The binder covers a mostly helical surface of a bacterial HD domain-containing protein, where charged side chains surround a few aromatic and aliphatic ones and loops form the rim. All structures and outcomes here are computed, with each effect judged from a modelled interface and none measured.

Target sequence: MGESRIERAVDYITKLFQGNGDGHDLSHSLRVYKNAMSIAKAEGQGEEEIIALSALLHDCDDHKLFHTENNANARSFLQEEGLSEERIEEICRNINSVSFSKNRGRVPETIEGKIVQDADRLEAIGAIGIARCFQFGGSHGRSLENSIEHFYDKLLLVSKELNTPSAKKMAEKRDKLMEEFLKEWGEEMN

The starting design, a 64-residue minibinder: LEISELTADEVRAGEALLAENGLDQDPQDPDNPEELDPAEADRRRRARRQILLAHWRRIAEARQ

Folding the sequences together gives this model.
């Protein structure tokens, strides 16, 4: 069987992150892809190839790992695949709309962008969100109290800004877990 | 006021207040942290929280 464009995209980011990361960014991108495709199926909307490519490529120009401008790594793959300039611009626009921190208060312009943003935001909450919050805090000198404040300042607010009904439903269990964690935390600290 | 009681519009309004004060970037956000010295990161964190707490208080007072 011939290799699909999606399989080639996975190969591309695998090589890209292997050379410039520690593997955590690859697994995150694959989970975002999985979430995005699940949301798309449940919503019954969006062009699947655009969603898949936007999700898989959303971190391939991450400034923490790469010194690129204007989505150069994403554009390089998409150009090699022969996509039209119009489609490349659409995917790069979706990629640029994904970061919750850089796009707070803004809604992506397309259904595909909305789906991918939701898929990425889900990675910030729930069990993974709790673990990442404290891992980041420890590596950056944040006290436990300041890490707990981050739940209220951001993590519990993420689901309020999800774009799709399907993502909101997926977030319910993740919010409940975080709320139970915070309740138990409060009891142990008082 | 419970965080679960905030509407999407109220959450977005809080983010707009942060942006109006030049505080829209969160130095403690693992997704896109700025490289700041610890004192500046702490000052920004406190400033952001002060704005958010004031916003939530105003919402709570308006609902009473």
């Amino acid at each position: 069987m011939g290799e699909s464009r999606i399989e080639r995209a996975v190969d591309y980011i695998t090589k890209l992150f292997q050379g410039n990361g520690d593997g955590h960014d690859l697994s995150h991108s694959l989970r975002v892809y999985k979430n995005a495709m699940s949301i798309a199926k449940a919503e019954g909307q969006g062009e699947e190839e655009i969603i898949a490519l936007s999700a898989l490529l959303h971190d391939c120009d991450d400034h923490k790992l790469f010194h690129t401008e204007n989505n150069a790594n994403a554009r390089s793959f998409l150009q090699e695949e022969g996509l039209s300039e119009e489609r490349i611009e659409e995917i790069c626009r979706n990629i640029n709309s994904v970061s919750f921190s850089k796009n707070r208060g803004r809604v992506p312009e397309t259904i595909e962008g909305k789906i991918v943003q939701d898929a990425d935001r889900l990675e910030a909450i729930g069990a993974i969100g709790i673990a990442r919050c404290f891992q980041f805090g420890g590596s950056h000198g944040r006290s436990l109290e300041n890490s707990i404040e981050h739940f209220y300042d951001k993590l519990l607010l993420v689901s309020k800004e999800l774009n799709t009904p399907s993502a909101k439903k997926m977030a319910e269990k993740r919010d409940k877990l975080m709320e139970e964690f915070l309740k138990e935390w409060g009891e142990e600290m008082n | 006021l419970e965080i679960s009681e905030l509407t999407a519009d109220e959450v977005r309004a809080g983010e707009a207040l942060l942006a109006e004060n030049g505080l829209d970037q969160d130095p403690q956000d693992p997704d896109n942290p700025e490289e700041l010295d610890p004192a500046e990161a702490d000052r920004r964190r406190r400033a952001r929280r002060q704005i958010l707490l004031a916003h939530w208080r105003r919402i709570a007072e308006a609902r009473q």

The binder has two helices joined by a long loop. Each mutant is made from the parent sequence, the best design so far, and compared with it.

What does A8->W/D31->Q do? A8, in the binder's first helix, only grazes target K160, while D31, in the long loop, forms a salt bridge with target R132.

Prediction: Affinity is far lower, and the parent sequence stays. The mutant cannot be placed reliably, so its contacts are unknown. The bulky tryptophan or the lost charge could be responsible.

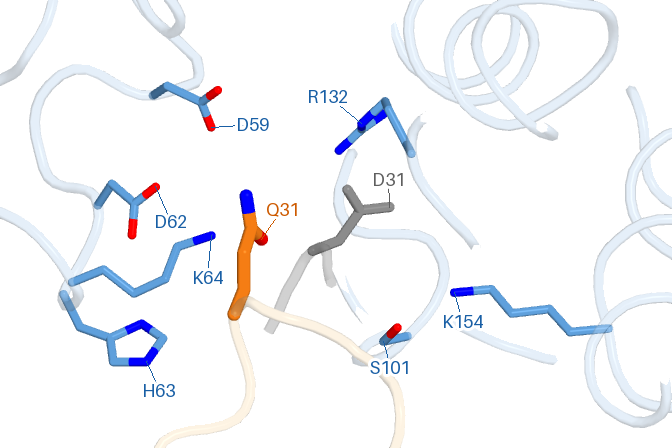
D31->Q, with the mutant laid onto the earlier pose near target K64, R132 and K154 (old side chain gray, new one orange, target residues blue). These views use one predicted model apiece and draw its polar contacts as dashes; the discussion ignores those that don't recur across predictions.

How does P27->I/D31->Y fare? Both sit in the long loop, where P27 brushes target F136 and D31 pairs with target R132.

Prediction: This mutant has lower predicted affinity and is dropped. I27 still only brushes F136, and Y31 finds no lasting partner. Some contacts appear elsewhere, but binder D29 loses target K154 and binder P30 leaves F136. Removing a proline and a charge together may unsettle the loop.

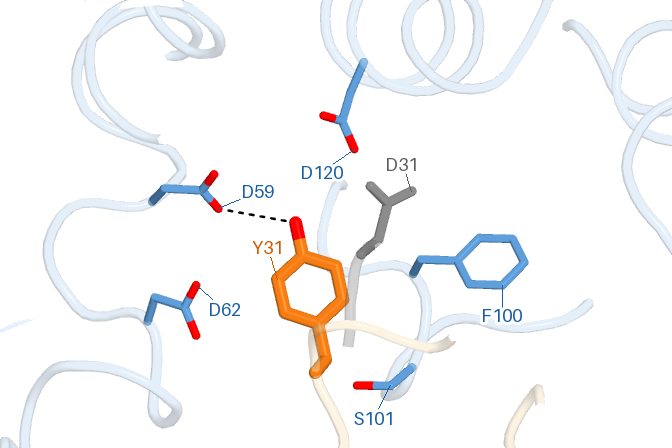
D31->Y, with the old binder laid onto the new pose near target D62, F100 and S101.

What follows from P33->E, given that this loop proline rests against target F136?

Prediction: Affinity is about the same, so the parent sequence is kept. E33 lies against target H63 instead, suggesting that the proline's contact is replaceable.

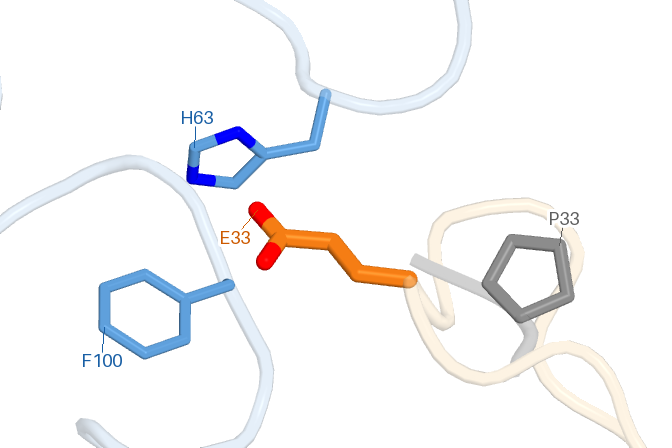
P33->E, with the old binder laid onto the new pose beside target H63 and F100.

And P33->Q/R49->Y? P33 touches target F136, while R49, in the second helix, lies against target E149 and forms salt bridges with it and target D153.

Prediction: Affinity comes out lower, with no dependable pose, and neither mutation is kept. Since position 33 tolerates glutamate, the likelier cause is that neutral tyrosine cannot pair with the two acids, though this is not tested alone.

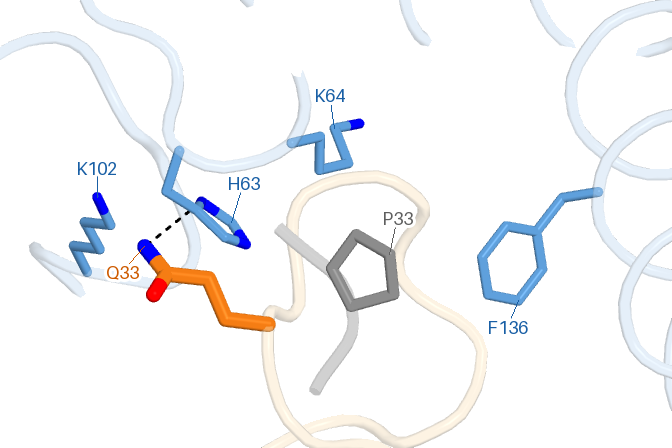
P33->Q near target H63, K64, K102 and F136.

What is the effect of P30->S? This loop proline packs against target F136, and its backbone hydrogen-bonds to target K64.

Prediction: There is no appreciable change in affinity, and the parent sequence stands. S30 scarcely reaches K64, but binder Q28 now meets F136, which may compensate.

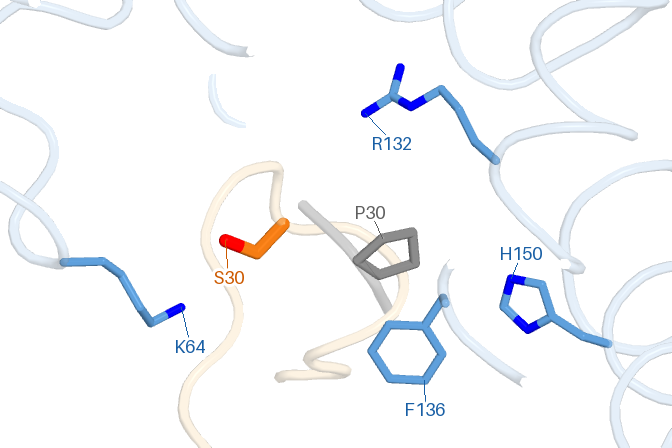
P30->S near target K64, R132, F136 and H150.

What happens with Q28->M? The loop glutamine lies against target R142, hydrogen-bonding to it through both backbone and side chain.

Prediction: Affinity is far higher, and this mutant becomes the parent sequence. M28 packs against target R142, N146 and H150. Its flexible, nonpolar side chain probably fits among them well enough to outweigh the lost hydrogen bonds and the loss of binder D29's salt bridge to target K154.

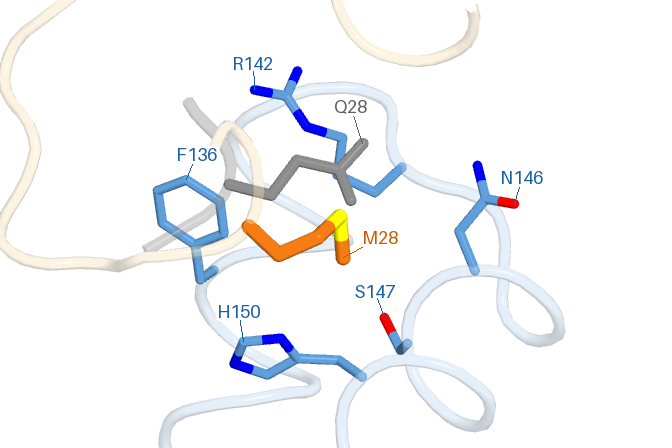
Q28->M among target F136, R142, N146, S147 and H150.

How does E15->R/L53->R compare? E15, in the first helix, pairs with target K154 but sits near the like charge of target E161. L53, in the second helix, has no consistent partner.

Prediction: Affinity is lower, and both mutations are set aside. R15 bridges to E161 and R53 to target D153, yet R15 also approaches the positive target R121. That repulsion may contribute, but the contacts do not clearly explain the result.

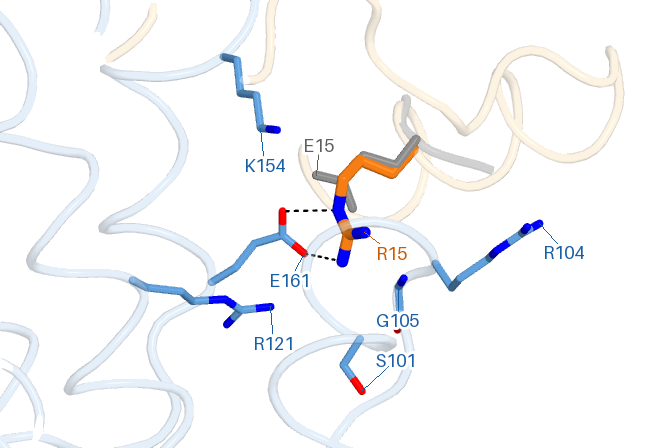
E15->R near target R104, R121, K154 and E161.

What about D29->Q, at a loop position that now only skims target F136?

Prediction: The parent sequence holds, as predicted affinity is lower. Q29 meets target H150 and hydrogen-bonds to target K154, but neighboring contacts shift and binder D31 loses target R132. An acid may hold the loop better in these positively charged surroundings.

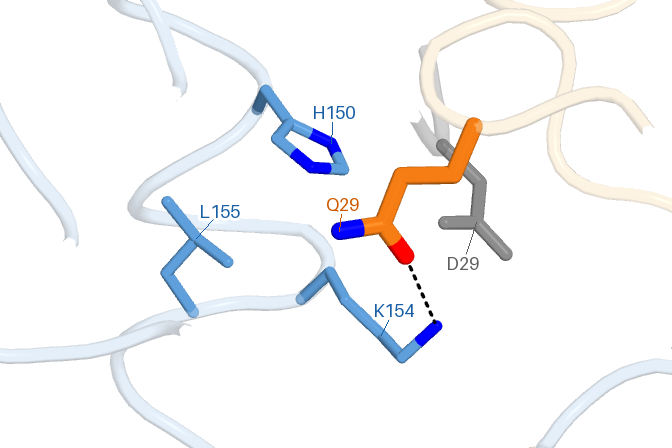
D29->Q beside target H150, K154 and L155.

What does M28->D change? The loop methionine nestles against target R142, N146 and H150.

Prediction: Aspartate gives lower affinity, so methionine stays. D28 gains a salt bridge with R142 and still touches H150, but no longer reaches N146. Binder P27 and R45 lose hydrogen bonds, and binder D31 its salt bridge. With glutamine also weaker in the models, the site appears to prefer nonpolar packing to polar pairing.

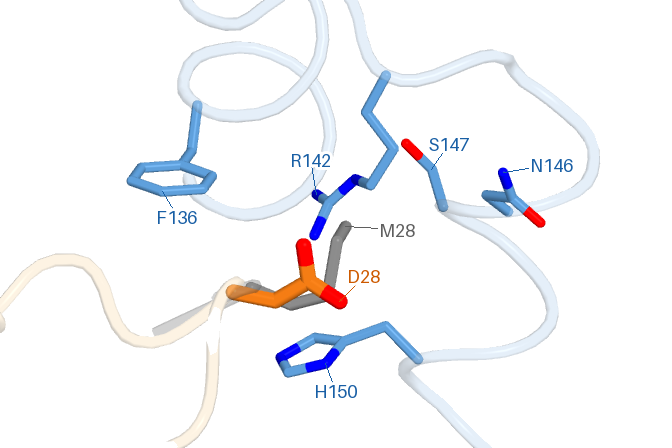
M28->D among target F136, R142, N146, S147 and H150.

Where does E15->R/R45->L lead? E15 lies between target K154 and E161. R45, in the second helix, packs against and hydrogen-bonds to target N146 and forms a salt bridge with target E149.

Prediction: Affinity is higher, and both mutations enter the parent sequence. R15 pairs with E161, turning a repulsion into an attraction, and L45 keeps the packing on N146. Binder M28 gains target S147, and binder P38 gains target G141. E15->R also appears in a mutant with lower predicted affinity, so its companion or the resulting pose seems to matter, and neither mutation can take sole credit.

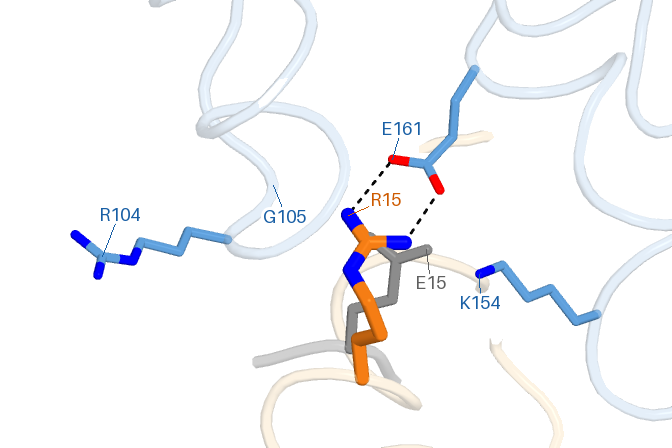
E15->R near target R104, G105, K154 and E161.

What comes of D26->I/L52->D? D26, in the loop, lightly contacts target H150 and K154, and L52, in the second helix, rests on target D153.

Prediction: Affinity is lower, and the mutant is discarded. I26 packs against K154, but D52 puts a negative charge beside D153, a plausible source of repulsion. Binder R12 and P27 also lose polar contacts, and the two mutations cannot be separated.

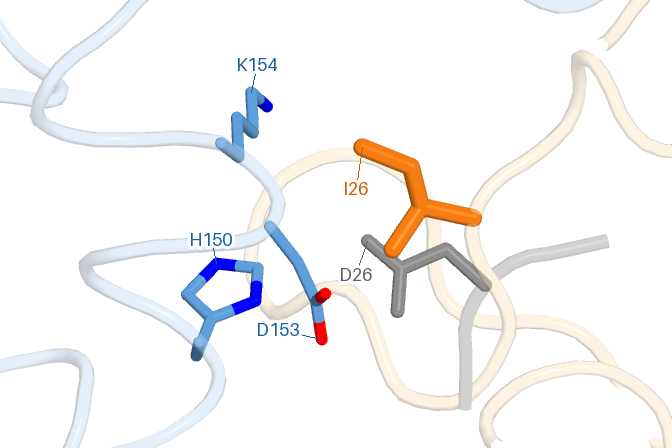
D26->I beside target H150, D153 and K154.

How does the interface respond to S4->Q/V11->H? The backbone of S4, in the N-terminal loop, hydrogen-bonds to target K160. V11, in the first helix, packs against target L157, K160 and E161.

Prediction: The mutant's predicted affinity is far lower, leaving the parent sequence unchanged. Q4 keeps the backbone bond and adds a hydrogen bond to target E179. However, H11 no longer touches E161, binder R12 loses its bridge to E161, and binder L6 loses its backbone bond to K160. The larger, polar histidine may fit poorly, though Q4 could contribute.

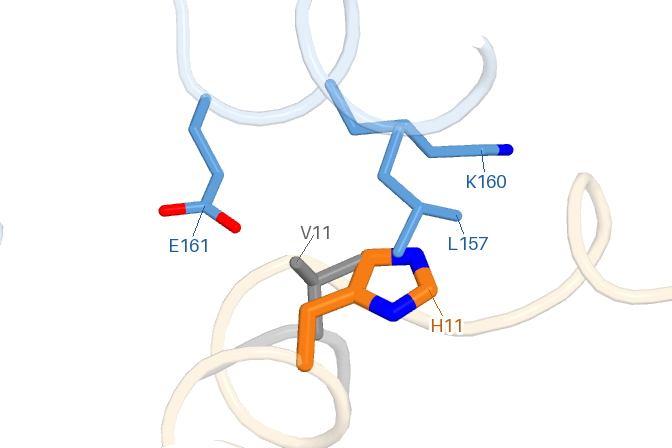
V11->H against target L157, K160 and E161.

What does I3->V do, where the isoleucine in the N-terminal loop sits on target Y152, L156 and L157?

Prediction: Valine yields higher affinity and is carried forward. It touches the same three residues, so the contacts do not explain the gain. Being one carbon smaller, it may settle more easily on this hydrophobic patch.

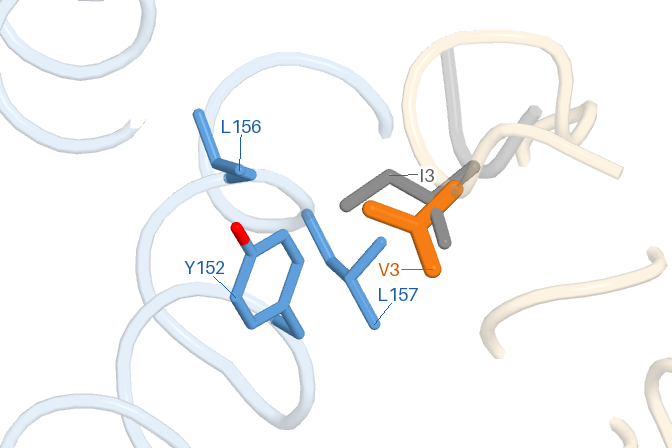
I3->V against target Y152, L156 and L157.

And L45->V, where the leucine in the second helix leans on target N146?

Prediction: Affinity is lower, so leucine remains. V45 still touches N146 and binder E34 gains a backbone bond to target R142, but binder V3 loses target Y152 and binder W56 loses target D153. Valine is shorter and less suited to helices, which may shift the binder's seating.

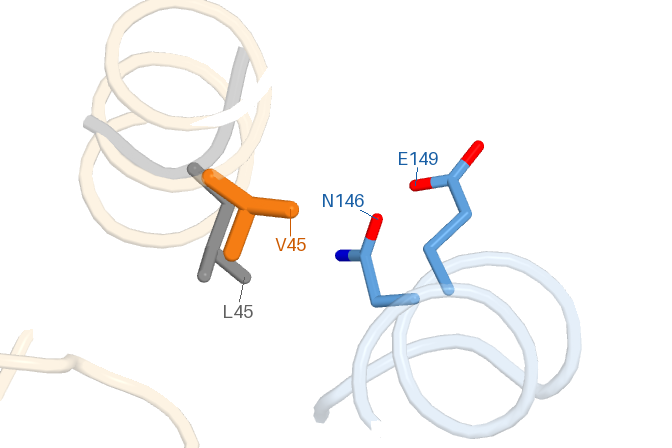
L45->V near target N146 and E149.

What is the result of R15->W? This arginine in the first helix lies against target R104 and pairs with target E161.

Prediction: With tryptophan, affinity is lower, and the mutation is not kept. W15 packs against target L157 and E161, and binder A8 and R12 add contacts, but this apparently does not repay the lost salt bridge.

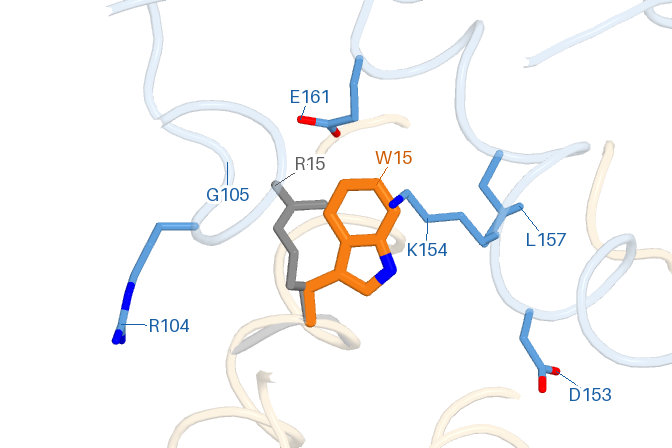
R15->W near target R104, K154, L157 and E161.

The best design overall is I3->V/E15->R/Q28->M/R45->L, with a confidently modelled interface and far higher predicted affinity than the start.

Final sequence: LEVSELTADEVRAGRALLAENGLDQDPMDPDNPEELDPAEADRRLRARRQILLAHWRRIAEARQ

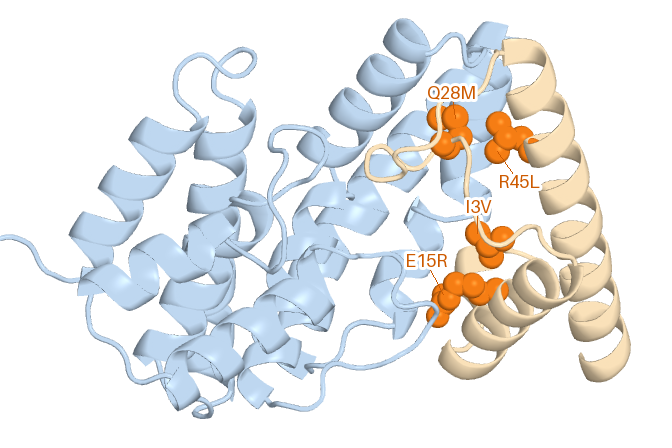
The final complex, with the target pale blue, the binder pale orange and the side chains that differ from the start as orange spheres.

The predictions favor, most clearly, a flexible nonpolar side chain such as methionine at binder position 28, among target R142, N146, S147 and H150. They also favor valine at position 3 on target Y152, L156 and L157, and leucine over valine at position 45 against target N146. On less direct evidence, position 11 suits a compact hydrophobic residue beside target L157.

Around this packing, the models favor complementary charges: binder R12 and R15 facing target E161, binder R49 facing target E149 and D153, and the loop's D29 and D31 facing target K154 and K64 in the final pose. Positions 30 and 33 each tolerate a polar substitution. The predictions argue against glutamine or aspartate at 28, glutamine at 29 and tryptophan at 15. Paired mutations also cast doubt on histidine at 11, an acid at 52 and removing the charge at 31 or 49. An added salt bridge or hydrogen bond does not by itself bring higher predicted affinity, especially when neighboring contacts are lost.